# Fitting a helical minibinder to the YvoA repressor

How can a binder grip a surface that mixes charged side chains, small nonpolar patches and a glycine-rich turn? Covering nonpolar atoms generally helps, but polar groups that lose their water need new partners. This is the problem posed by our target, the bacterial HTH-type transcriptional repressor YvoA. All structures here are modeled, so every effect on binding is a prediction, not a measurement.

Target sequence: MKARYKGIVDQFAEAIRNGEIAPGTRLPTHRHLSAQEHISLATATRVYSELEAMGLVSGETGRGTFVRERSLPAGHGVDQQTVATDVLDPEF

Starting binder, 86 residues: SEAEREALYEEIVNTMKQILAEDFAEDLKNPKIGKLAAEEFEKYAAMAEEQLAAASEPQLDDVVDYLLTRFFKSVEKIVEEVKAQQ

Folding the sequences together gives this model.
């Protein structure tokens, strides 16, 4: 068994970016994620720390980990305005 | 229950040891970092005992999450600060 935290980070990041996990959603606790993904509690802590460093989630003192309200609009991160006309509102 | 709180305390302590051994192994070779991380570990172990005793049953998992996240970030800061001095 290997710590696949990078794959889990990528899965959460994609789900947040494409709207499957809405802004303001409370993510599982570290212990629940650990059980759900079959990873150690230390690895679960690293996953959420990485998502927070990417600006996708925030941890609130004693309240849990939440998807940040400022996630970028869908689709824009791929093309930096090369083919899409909807990059006019990047803040969201 | 008190048995659940004792189990969570041990889980936090073991997880902090694992974080140090897996995420900070190279940094801990520096004796200054090692000393400061050990002090931080003891601080968080004491906080875990206190906060788990004070928390309500629904809050226990949130206490675990908070302490582990803060411990991780606190050790990262120690590493950064020591390296900036050297």
């Amino acid at each position: 068994m290997k710590a696949r935290y990078k794959g889990i980070v990528d899965q959460f990041a994609e789900a947040i970016r494409n709207g499957e996990i809405a802004p303001g959603t409370r993510l599982p606790t570290h212990r629940h994620l650990s059980a759900q993904e079959h990873i150690s509690l230390a690895t679960a802590t690293r996953v959420y720390s990485e998502l927070e460093a990417m600006g996708l989630v925030s941890g609130e003192t004693g309240r849990g980990t939440f998807v940040r309200e400022r996630s970028l609009p869908a689709g824009h991160g791929v093309d930096q305005q090369t083919v899409a006309t909807d990059v006019l509102d990047p803040e969201f | 229950s008190e048995a659940e709180r004792e189990a969570l305390y041990e889980e936090i302590v073991n997880t902090m040891k694992q974080i140090l051994a897996e995420d900070f192994a190279e940094d801990l070779k520096n004796p200054k970092i090692g000393k400061l991380a050990a002090e931080e570990f003891e601080k968080y172990a004491a906080m875990a005992e206190e906060q788990l005793a004070a928390a309500s049953e629904p809050q226990l998992d949130d206490v675990v999450d908070y302490l582990l996240t803060r411990f991780f970030k606190s050790v990262e800061k120690i590493v950064e600060e020591v390296k900036a001095q050297q």

Each variant is made from the best design so far and compared with it. Substitutions always refer to the binder.

## 1. T15L/V64W

Thr15 in helix 1 rests against target Leu41 and Ala42, and Val64 in helix 3 against target Arg31. Replacing both is computed to be strongly unfavorable. No reliable binding pose emerges. The larger side chains may crowd the interface, but their effects cannot be separated.

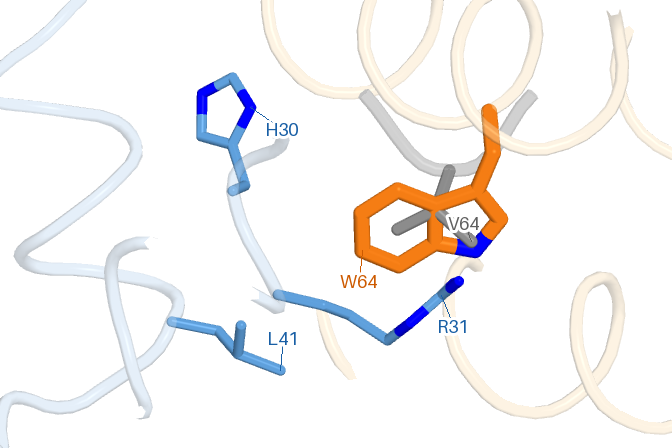
V64W, with the old side chain in gray, the new in orange, and target His30, Arg31 and Leu41 in blue. Only one of the repeated predictions is pictured each time, with dashes for its possible hydrogen bonds; a bond that most other predictions lack is treated as absent in the text.

## 2. D61R

Asp61 in helix 3 touches target Thr29 and forms a salt bridge with target Arg31. The charge reversal is computed to be unfavorable. The binder's placement becomes uncertain, plausibly because one arginine now repels another.

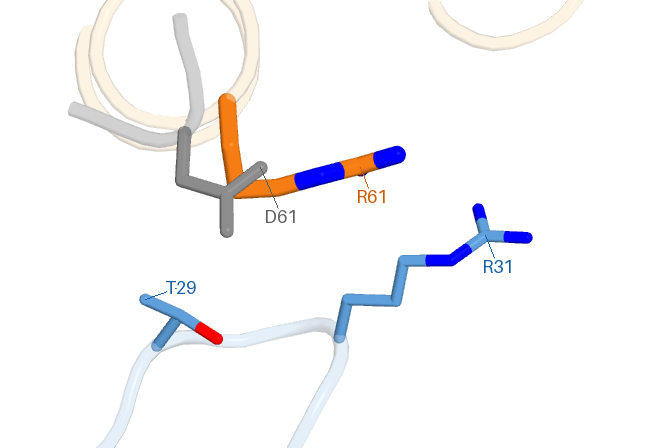
D61R beside target Thr29 and Arg31.

## 3. D23N/D61Q

Asp23 in helix 1 pairs with target Arg46, as Asp61 does with target Arg31. Exchanging both acids for amides is computed to be favorable, and both substitutions are carried forward.

Asn23 and Gln61 hydrogen-bond to the same arginines. Binder Ile19 gains contact with target Thr45, while binder Lys73 loses its salt bridge to target Glu52. Amides may cost less to dehydrate than acids, though neither substitution can be credited alone.

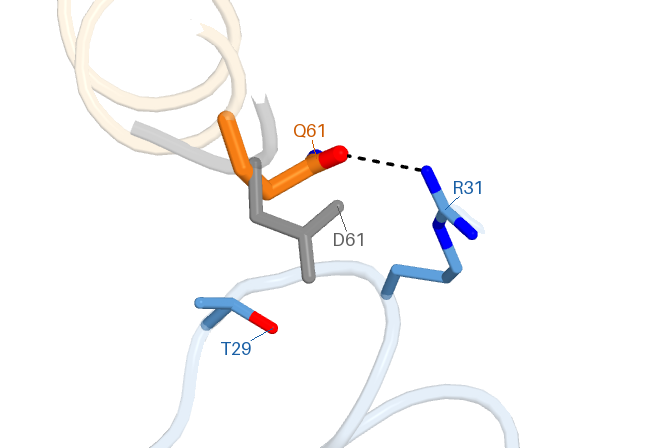
D61Q with target Thr29 and Arg31.

## 4. D65S

Asp65 in helix 3 lies against target Thr29 and His30 and hydrogen-bonds to the His30 backbone. Serine here is computed to be strongly unfavorable, leaving no dependable pose. Its shorter, neutral side chain probably cannot maintain that bond.

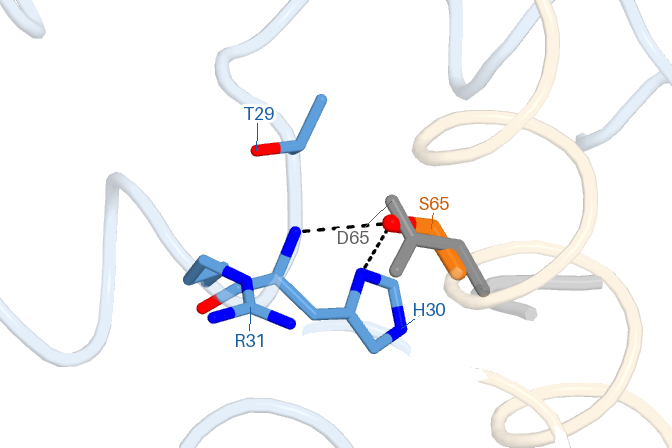
D65S near target Thr29, His30 and Arg31.

## 5. K73L

Lys73 in helix 3 now touches target Glu52 without forming a salt bridge. Leucine is computed to be strongly favorable and is kept. It nestles against target Ser49 and Glu52. Even polar residues offer carbon atoms to pack against, and leucine may cover these without the cost of partly burying a charge.

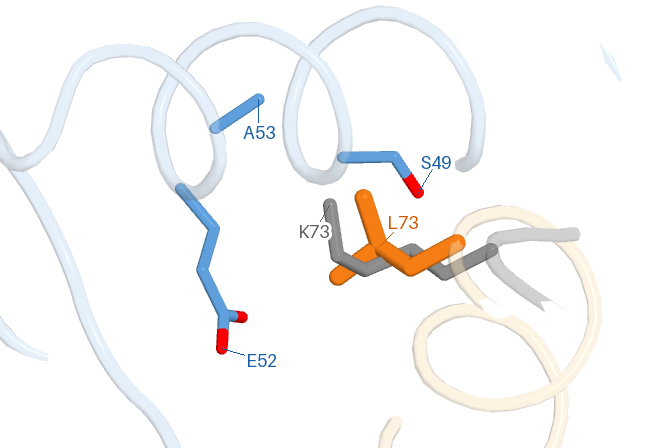
K73L with target Ser49, Glu52 and Ala53.

## 6. E22I/Q61N/Y66F/E76Q

Glu22 in helix 1 only grazes the target. In helix 3, Gln61 bonds to target Arg31, Tyr66 lies along target Gly59, Glu60 and Thr61, and Glu76 sits near target Glu50. The combination is computed to be unfavorable.

The shorter Asn61 scarcely reaches Arg31, Phe66 loses the Gly59 contact, and Ile22 and Gln76 find no steady partner. Reduced reach or the missing hydroxyl could be responsible.

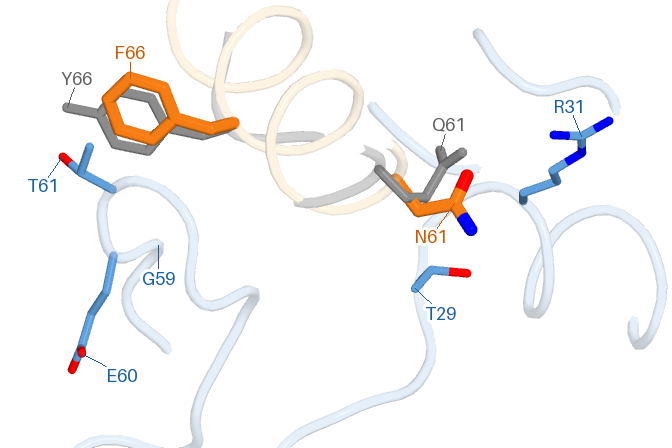
Y66F and Q61N with target Thr29, Arg31, Gly59, Glu60 and Thr61.

## 7. K77R

Lys77 in helix 3 has no lasting contact with the target. The substitution is computed to be neutral and is not adopted. Arginine keeps the charge and likewise finds no partner.

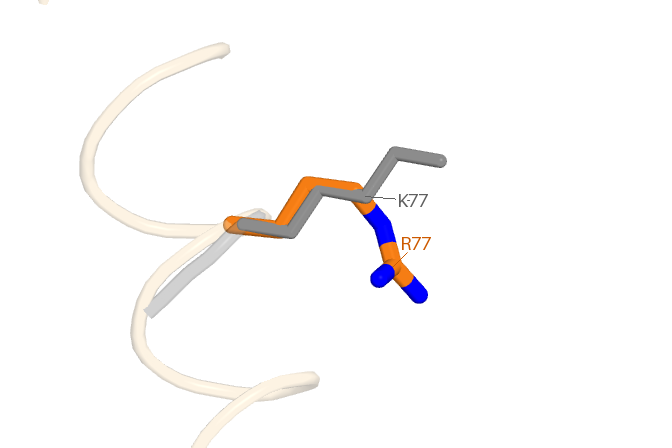
K77R, with no target residue close enough to draw.

## 8. E76S

Glu76 lies near the like charge of target Glu50. Changing it to serine is computed to make little difference, so glutamate stays. Ser76 makes no steady contact, and binder Phe72 loses touch with target Thr45. Perhaps water already screens the repulsion.

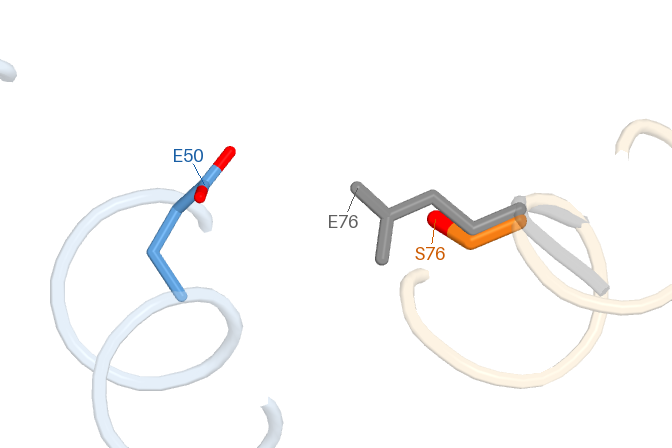
E76S near target Glu50.

## 9. L68I

Leu68 in helix 3 sits against target Leu41 and Thr45. Its isomer is computed to be strongly unfavorable. Ile68 keeps both partners and adds target His30, but binder Asp65 loses contact with target Thr29. Branching nearer the backbone may disturb the fit around that aspartate.

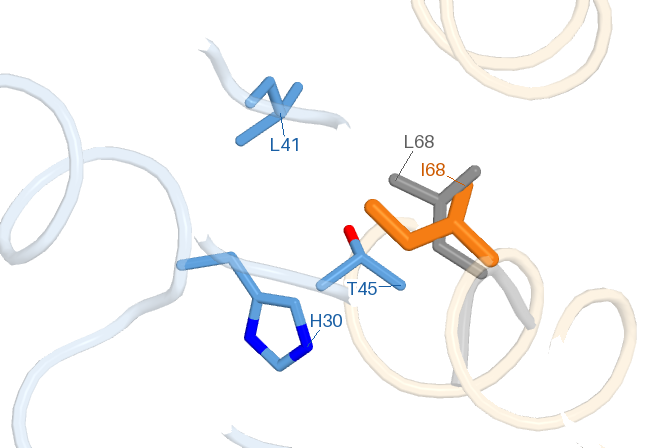
L68I among target His30, Leu41 and Thr45.

## 10. E4I/Q61D/F72Y/K77R

Glu4 in helix 1 and Lys77 have no steady target partners. Gln61 contacts target Thr29 and Arg31, and Phe72 in helix 3 covers target Thr45, Arg46 and Ser49. Together, the substitutions are computed to be favorable, and all four are carried forward.

Asp61 restores the Arg31 salt bridge, while Tyr72 lies against Arg46 and Ser49 and adds a hydrogen bond to Arg46. These are the likeliest contributors, although neither is tested alone.

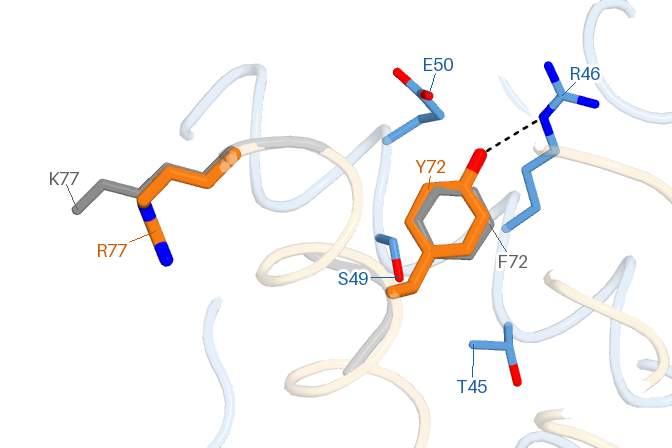
F72Y and K77R, with target Thr45, Arg46, Ser49 and Glu50.

## 11. T15Y/I19L

In helix 1, Thr15 meets target Leu41 and Ala42, and Ile19 meets target Ala42 and Thr45. This pair is computed to be strongly unfavorable. Leu19 keeps its partners, but Tyr15 loses Ala42, and binder Glu11 and Leu68 both separate from Leu41. The bulky ring may wedge the surfaces apart.

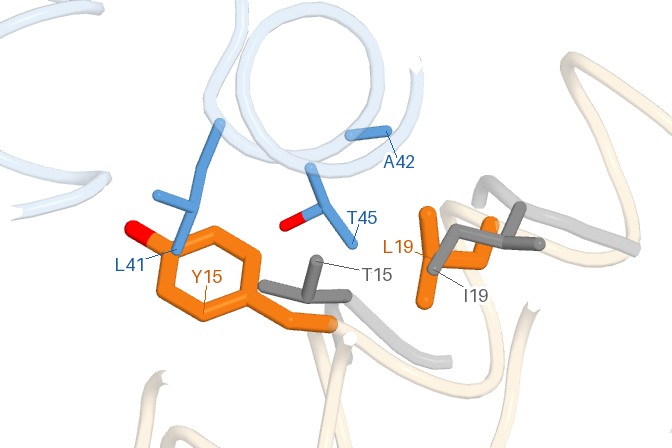
T15Y and I19L with target Leu41, Ala42 and Thr45.

## 12. Y66Q

Tyr66 spans target Gly59, Glu60 and Thr61. Glutamine in its place is computed to be strongly unfavorable. It touches the same residues and even hydrogen-bonds to target Thr65, so the contacts alone do not explain the result. A flat, rigid ring may cover this stretch better than a flexible chain.

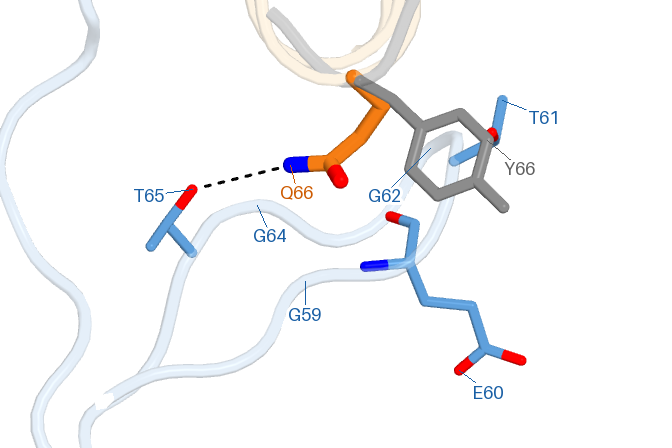
Y66Q with target Gly59, Glu60, Thr61, Gly62, Gly64 and Thr65.

## 13. N23D/D65R/R70E/E76D

Asn23 bonds to target Arg46 and Asp65 to the target His30 backbone. Arg70 in helix 3 forms a salt bridge with target Glu52, and Glu76 neighbors target Glu50. The computed effect is strongly unfavorable, with no well-defined pose. The charge reversals are the main suspects: the Arg65 side chain cannot accept a hydrogen bond, and Glu70 would face another acid.

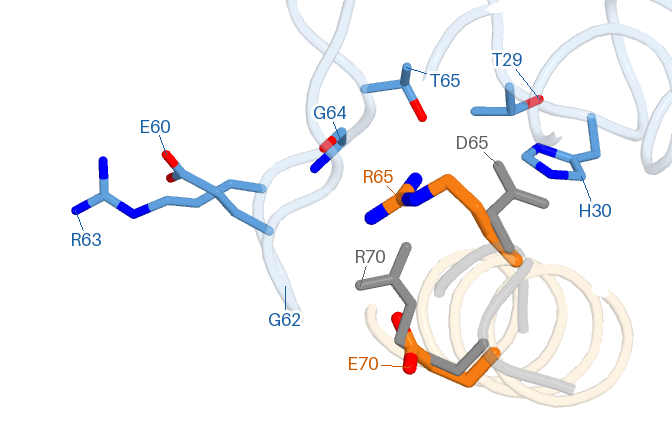
D65R and R70E with target residues including Thr29, His30, Glu60 and Arg63.

## 14. Y9K

Tyr9 in helix 1 makes no persistent target contact. Lysine is computed to be neutral and is not kept. It does not engage the target either, which probably explains the tolerance.

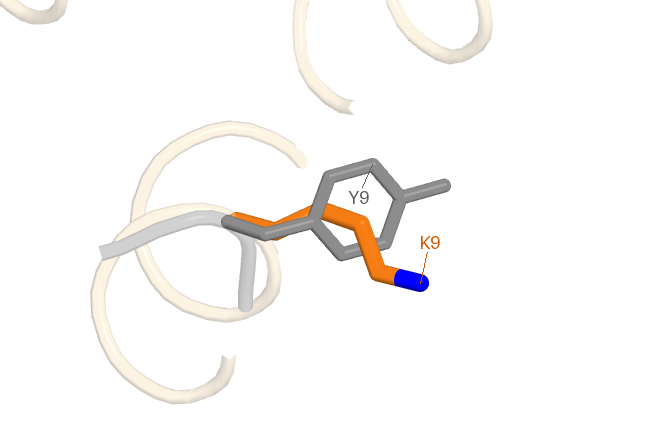
Y9K, with no target residue near enough to show.

## 15. T15I/Y66N

Thr15 contacts target Leu41 and Ala42, while Tyr66 covers target Gly59 through Thr61. The double substitution is computed to be strongly unfavorable. Ile15 retains only Leu41, and Asn66 only Thr61, to which it hydrogen-bonds. Binder Glu11 and Leu68 again lose Leu41. Crowding at position 15, loss of the ring, or both could account for this.

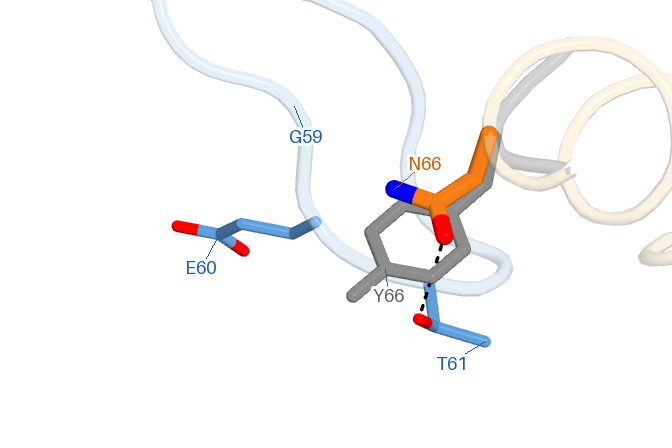
Y66N beside target Gly59, Glu60 and Thr61.

## 16. T15W/N23Y/D61Q/R70H

Thr15 sits on target Leu41 and Ala42, while Asn23, Asp61 and Arg70 pair with target Arg46, Arg31 and Glu52, respectively. Changing all four is computed to be strongly unfavorable, and the binder cannot be placed reliably. An oversized Trp15 would fit the earlier pattern, but other substitutions may contribute.

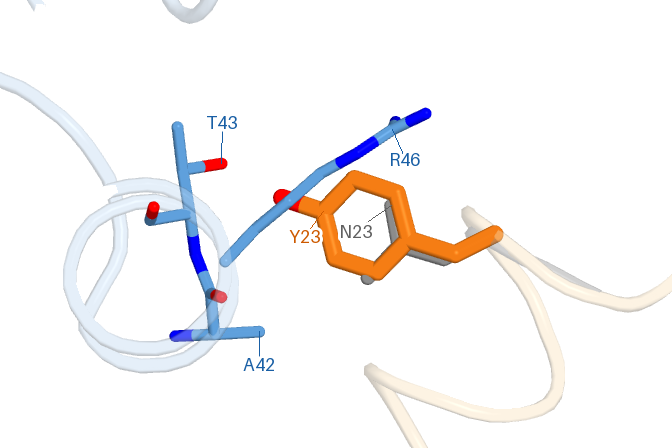
N23Y, laid onto the earlier design's pose, with target Ala42, Thr43 and Arg46.

## 17. K35R

Lys35 in helix 2 has no stable target partner. Arginine is computed to be neutral, so lysine remains. Arg35 also stays out of the interface, presumably leaving it undisturbed.

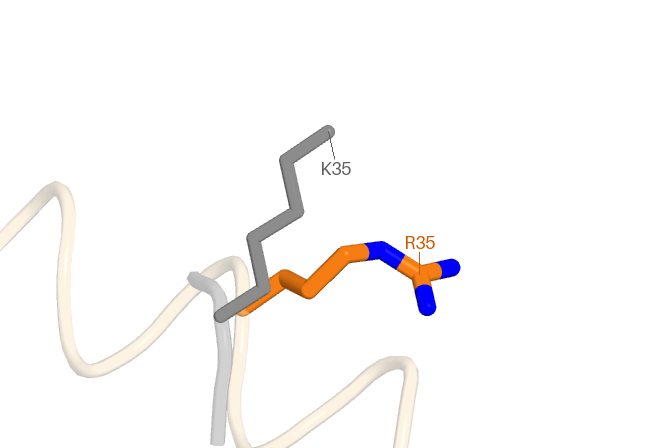
K35R, with no target residue within drawing range.

## What this target wants from a binder

The best design overall is variant 10, which differs from the start by E4I/D23N/F72Y/K73L/K77R. These changes together are computed to be strongly favorable, and the interface is predicted with confidence.

Final sequence: SEAIREALYEEIVNTMKQILAENFAEDLKNPKIGKLAAEEFEKYAAMAEEQLAAASEPQLDDVVDYLLTRFYLSVERIVEEVKAQQ

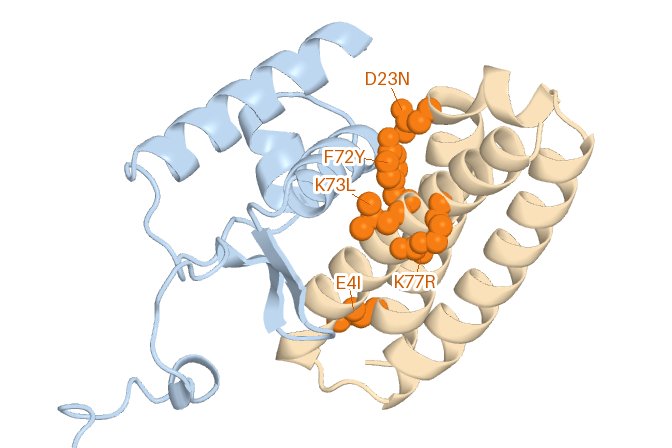
The final complex, with the target in pale blue, the binder in pale orange and side chains that differ from the start as orange spheres.

The predictions favor a close fit of helices 1 and 3 over target Leu41, Ala42 and Thr45, supplied by a small Thr15 and nonpolar Ile19 and Leu68. They also favor an aromatic Tyr66 along target Gly59 through Thr61, and Leu73 against target Ser49 and Glu52, the clearest single gain.

Among polar contacts, the strongest evidence supports Asp65 at the target His30 backbone. The favored design also meets target Arg31 with Glu11 and Asp61, target Arg26 with Asp62, and target Glu52 with Arg70, while offering target Arg46 neutral hydrogen-bond partners in Asn23 and Tyr72.

The predictions argue against arginine at binder position 61, serine at 65, isoleucine at 68 and loss of the ring at 66. Every variant that enlarges position 15 also fares badly, though always alongside other changes. Single substitutions away from the interface make little predicted difference.